# Mutating a minibinder against a Streptomyces Roadblock/LAMTOR2 protein

A histidine stands out at the binding site of this target, a Roadblock/LAMTOR2 domain-containing protein from Streptomyces. It is the site's only aromatic residue, set on a helix among leucines, alanines and charged side chains.

Target sequence: MATEAELTGELERLRACVAQVTGALVVDDDGRVLARDVSGTVQHPLGPRTADALRAALHLAAAAGHGTAHELLVRADHGWVGAYTAGPSAALALVTAPQANVGRLRLEARRSSTRIGALIEGAPGPQENTRP

Starting minibinder, 84 residues: SFRIYGGLYVIAFKYARENGDERSLQEVLRMIDRVIERKKAGASAAEVARGIERILDRLEELVKDDPELARAVEEVREMLRRAQ

All structures and binding changes described here were predicted by computation, not observed in experiments.

In the starting model, binder F2 nestled among target D29, A51, L54, R55, L58, S89, A90 and A91. Farther along the binder's first helix, Y9 and F13 met the histidine, target H59. From the second helix, binder K39 and K40 formed salt bridges with target aspartates.

Each mutant was built on the running best and compared with it, beginning with the starting design. Mutations always refer to the binder.

## S1Q/F2Y/V10L/R17M

The S1Q/F2Y/V10L/R17M mutant looked like a large step backward in predicted affinity. Originally, binder S1 hydrogen-bonded to target D29 and P88, F2 filled its pocket, V10 touched target G67, and R17 bonded to the backbone of target A63. The mutant could not be placed reliably, so its contacts were unknown. Burying a tyrosine hydroxyl may have been costly, but any of the four mutations could have contributed.

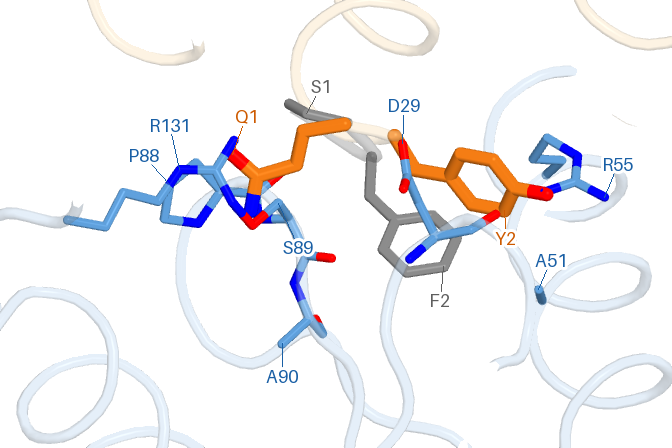
F2Y and S1Q, laid onto the earlier design's pose near target D29, R55 and P88, with old side chains gray, new ones orange and target residues blue. Only one of the repeated predictions is pictured each time, with dashes for its possible hydrogen bonds; the text follows the consensus of the predictions, so the two can differ.

## K39E

For K39E, computed affinity was lower than for the running best. Binder K39 had formed salt bridges with D29 and D30 in a target loop. No trustworthy pose emerged, but the likely explanation is electrostatic: glutamate would turn attraction to those aspartates into repulsion.

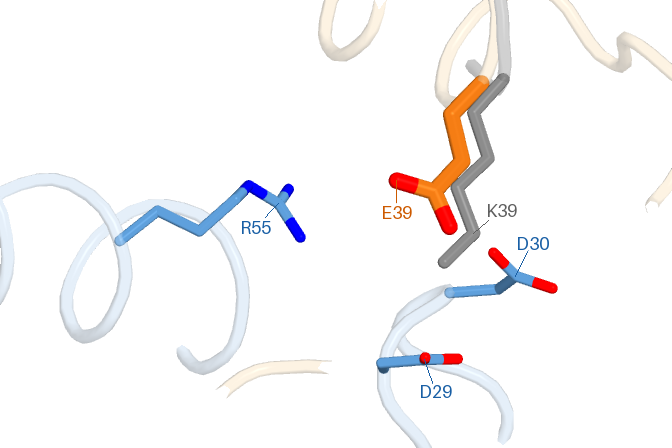
K39E beside target D29, D30 and R55.

## G6A/F13S/R38E/K40E

With G6A/F13S/R38E/K40E in place, the binder was predicted to hold the target far more loosely. Binder F13 had rested against target H59, A62 and A63, and K40 had paired with target D52. Binder G6 only grazed the target, and R38 made no lasting contact. The new arrangement was uncertain. Losing the ring and reversing the charge at position 40 were plausible causes, though neither was tested alone.

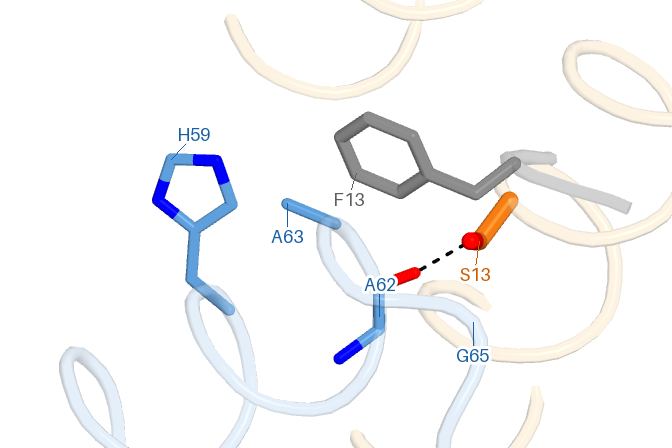
F13S beside target H59, A62 and A63.

## F13M/R17Q

The F13M/R17Q mutant lost predicted affinity. Both positions lay late in the first helix, where binder F13 covered the patch around target H59 and R17 reached the backbone of target A63. Methionine lacks a flat ring and glutamine has less reach than arginine, so either might fit less well. There was no dependable model of the complex to check this.

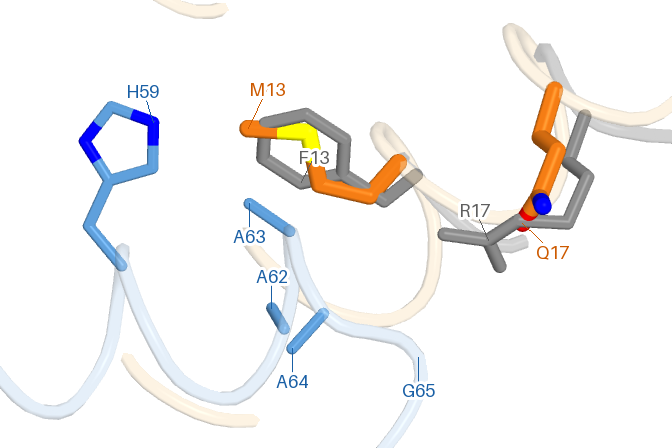
F13M and R17Q near target H59, A62, A63 and A64.

## S1D/R17Y

It would seem that S1D/R17Y left modelled affinity lower. Both original residues had made hydrogen bonds, and the mutant's placement was unresolved. Aspartate at the binder's N-terminus might be repelled by target D29, while tyrosine might fail to reproduce arginine's bond to target A63.

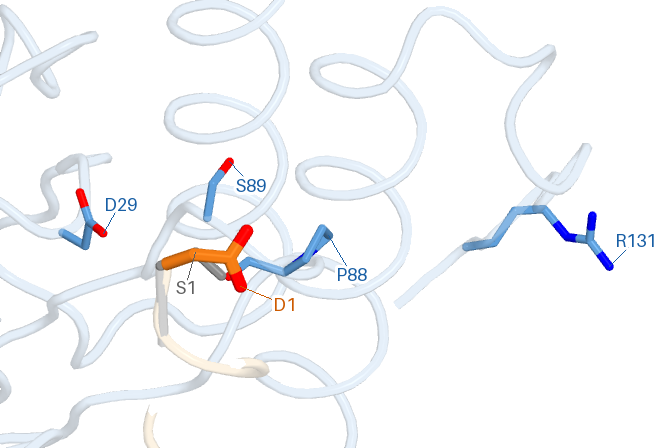
S1D near target D29, P88 and S89.

## Y5I

Against the running best, Y5I won on predicted affinity. Binder Y5, in the first helix, had leaned on target R55, whereas isoleucine only brushed target L58. The contacts therefore did not explain the gain, a reminder that touching the target need not mean helping. Y5I was carried forward.

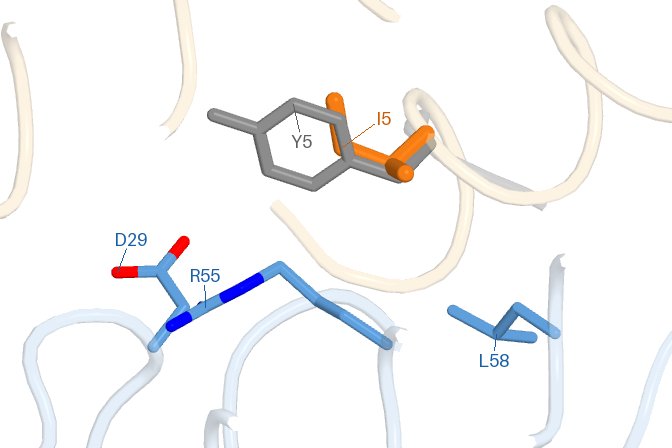
Y5I with target D29, R55 and L58.

## F2L/F13Y

The F2L/F13Y mutant looked like a step backward in computed affinity. Binder L2 still touched target L54, R55 and L58 but no longer packed against the rest of the pocket. Backbone bonds to target P88 disappeared, as did the salt bridge from binder K39 to target D29. Meanwhile, binder Y13 kept the ring's packing and added a hydrogen bond to target H59. The losses around the pocket probably outweighed any benefit there.

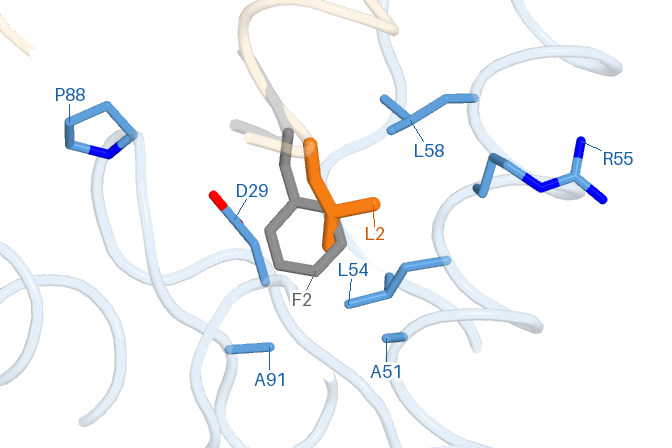
F2L among target A51, L54, R55, L58 and P88.

## R3A/F13Y

For R3A/F13Y, predicted affinity was higher than for the running best. Binder A3 kept arginine's packing and backbone hydrogen bond with target P88, so neither required a long side chain. Binder Y13 again hydrogen-bonded to target H59 while lying against H59, A62 and A63. A hydroxyl suits a histidine partner, making this bond an attractive explanation, although R3A may have shared the credit. Both mutations joined Y5I in the running best.

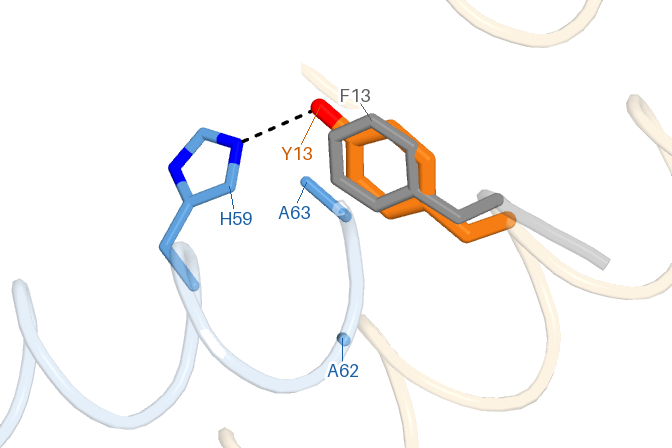
F13Y beside target H59, A62 and A63.

## F2I/Y13R

Once F2I/Y13R was introduced, the binder was expected to bind far more loosely. The mutations removed both the ring in the pocket and the ring at position 13 beside target H59, and no convincing pose remained. Branched isoleucine may fill the pocket poorly, and charged arginine may be ill suited to the alanine patch. Their effects could not be separated.

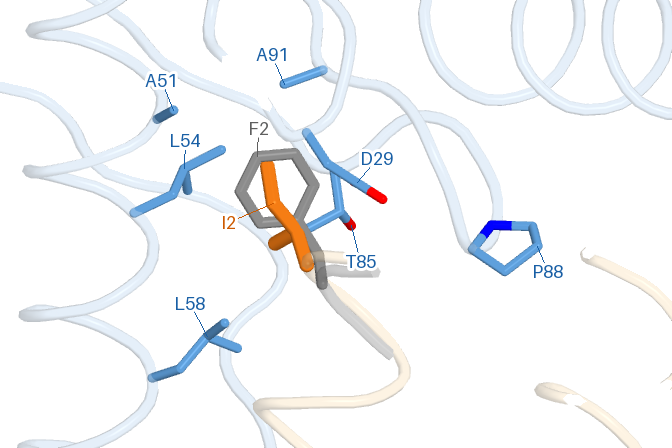
F2I among target A51, L54, L58 and A91.

## A3E/K40R

The A3E/K40R mutant lost affinity in the prediction. Binder E3 preserved the contacts with target P88. Binder R40 retained the salt bridge to target D52, but its positive charge also lay near target R49 and R55. Repulsion there may have hurt, although the new glutamate could not be ruled out.

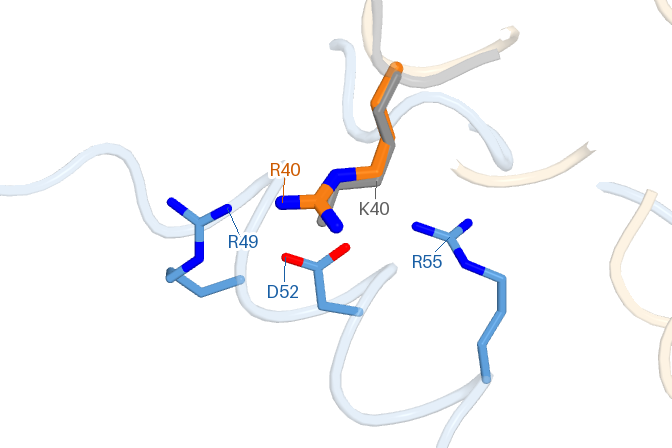
K40R near target R49, D52 and R55.

## F2M/V10L

F2M/V10L appeared to leave computed affinity much lower. Binder M2 kept contact with the helical wall of the pocket but lost target S89, A90 and A91. Binder L10 traded target T68 for A62 while still touching G67. Elsewhere, binder I5 picked up target R55, and K39 lost its salt bridge to target D29 and its packing against D30. An incompletely filled pocket was a reasonable suspect, though V10L may also have mattered.

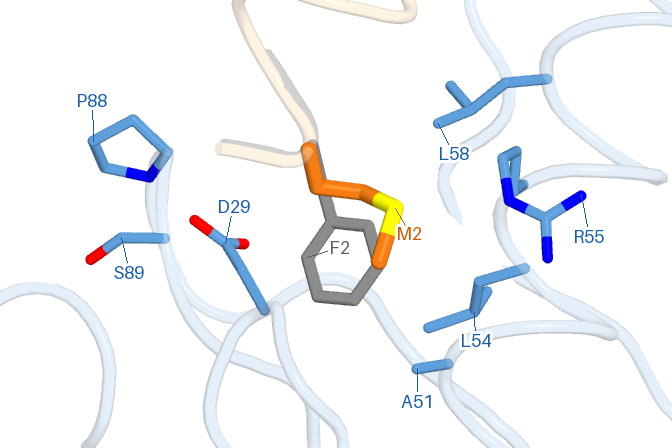
F2M among target L54, R55, L58, P88 and S89.

## Y9D

Against the running best, Y9D lost heavily on predicted affinity. Binder Y9, midway along the first helix, had covered target L58 and H59. The mutant had no reliable placement. Aspartate presumably removed that broad packing surface and put a charge beside a leucine, where it would be hard to keep hydrated.

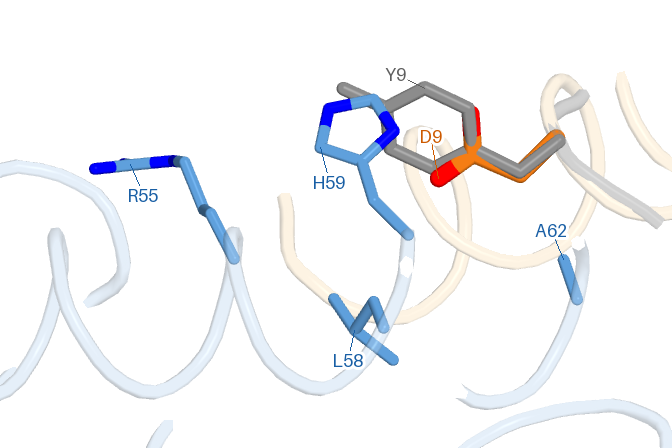
Y9D near target R55, L58, H59 and A62.

## F2Q

Frankly, the F2Q mutant looked like a major setback for modelled affinity. Binder Q2 hydrogen-bonded to the backbone of target A51 and, through its own backbone, to target D29, while binder I5 gained contact with target R55. However, phenylalanine's packing was gone, along with its backbone bond to target P88 and the salt bridge between binder K39 and target D29. This single mutation suggested that new polar bonds could not replace a ring in this largely nonpolar pocket.

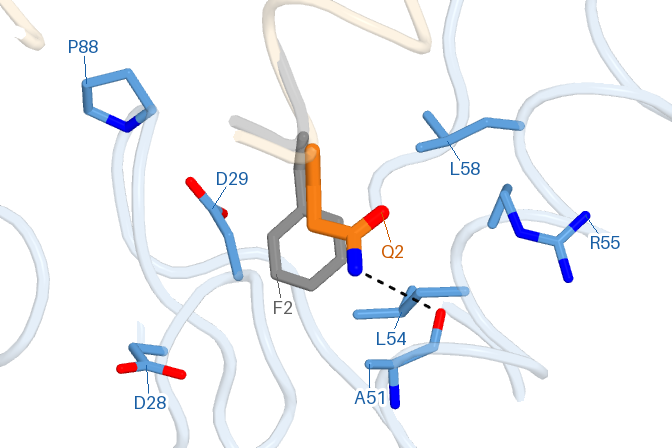
F2Q among target D29, A51, L54 and L58.

## G6A/V10I/E18A/A70V

For G6A/V10I/E18A/A70V, computed affinity was higher than for the running best. Binder A6 settled against target L58, which glycine had only skimmed. Binder I10 kept valine's contacts with target G67 and T68 and also reached A62. Binder positions 18 and 70, in the first and fourth helices, had no persistent target contact before or after.

Small nonpolar additions may have closed gaps, and alanine favors a helix more than glycine does, but no mutation was isolated. All four were carried forward.

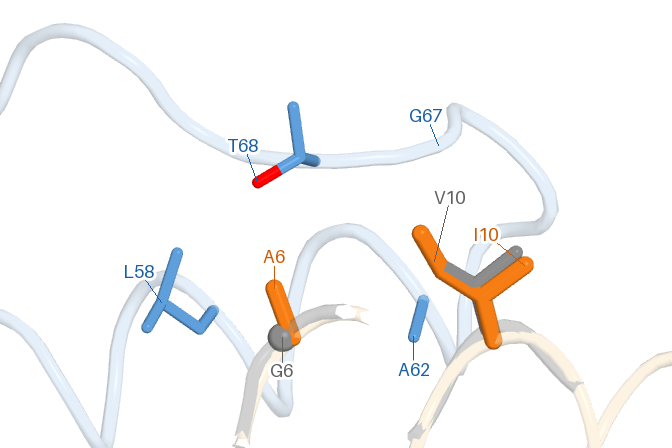
V10I and G6A beside target L58, A62, G67 and T68.

## F2L/Y9R/I10N/L29F

With F2L/Y9R/I10N/L29F, the binder was predicted to bind much more weakly. Binder F2, Y9 and I10 had formed a packing stripe along the first helix, while L29 touched target H59 from the second. The mutant's contacts could not be established. Shrinking the pocket residue and making the stripe more polar probably hurt, while the role of L29F remained unclear.

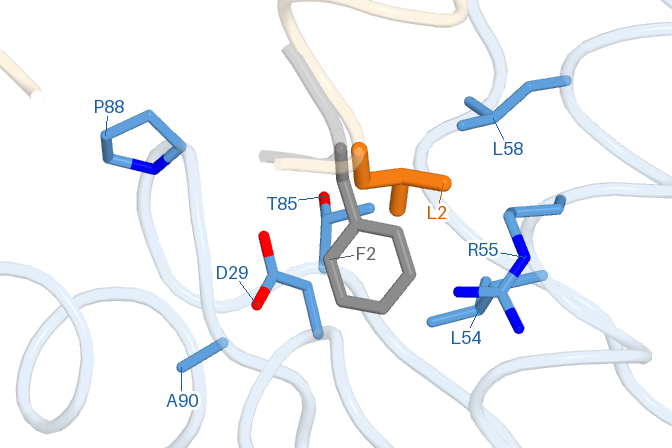
F2L, laid onto the earlier design's pose among target L54, R55, L58 and P88.

## S1A/A6L/R17Y/L29I

It would seem that S1A/A6L/R17Y/L29I left predicted affinity far lower. Binder S1 and R17 had bonded to the backbones of target P88 and A63, while binder A6 and L29 touched target L58 and H59, respectively. No credible pose was found. Leucine may have been too bulky at position 6, but lost hydrogen bonds or altered packing at position 29 could also have contributed.

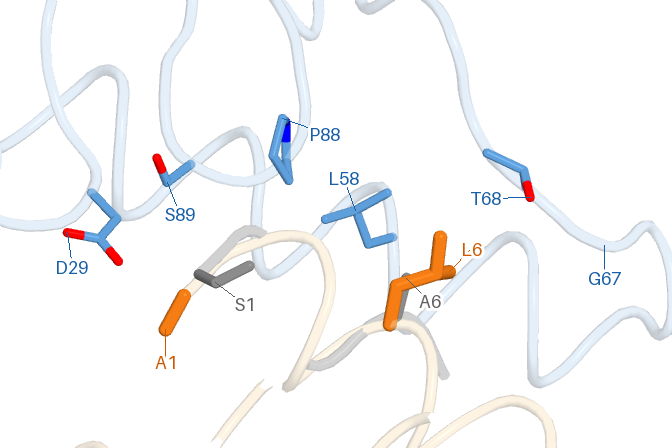
S1A and A6L near target D29, L58, T68 and P88.

## The final design

The overall best was R3A/Y5I/G6A/V10I/F13Y/E18A/A70V. It was predicted to bind far better than the starting design, and its interface was modelled with confidence.

Final sequence: SFAIIAGLYIIAYKYARANGDERSLQEVLRMIDRVIERKKAGASAAEVARGIERILDRLEELVKDDPELVRAVEEVREMLRRAQ

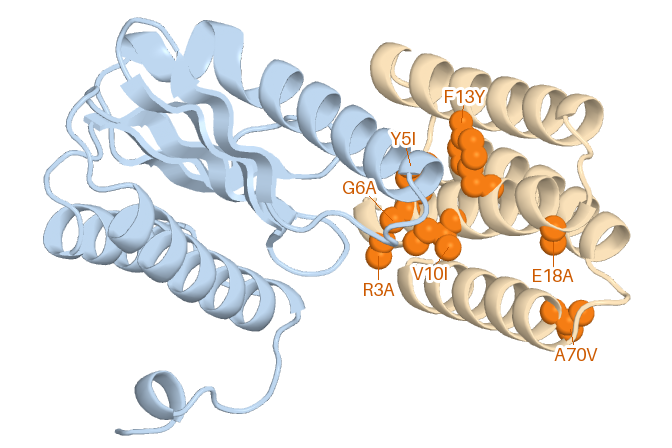
The whole final complex, with the target pale blue, the binder pale orange and side chains that differ from the start as orange spheres.

## What this target wants from a binder

The predictions favored an aromatic face on the binder's first helix: F2 in the pocket beside target L54 and L58, Y9 across target L58 and H59, and Y13 hydrogen-bonded to that histidine. Around these rings they favored I5, a small A6 and a nonpolar I10, with alanine sufficient at position 3. Of the retained mutations, only Y5I was tested alone.

At the edges, the favored design paired binder K39 with target D29 and D30, and binder K40 with target D52. It also kept binder S1 and R17 bonded to the target backbone, although the evidence for S1, R17 and K40 came only from combined mutations.

The predictions argued most directly against glutamine at binder position 2 and acidic residues at positions 9 and 39. More broadly, every mutant that replaced F2 or removed the ring at position 13 had lower computed affinity.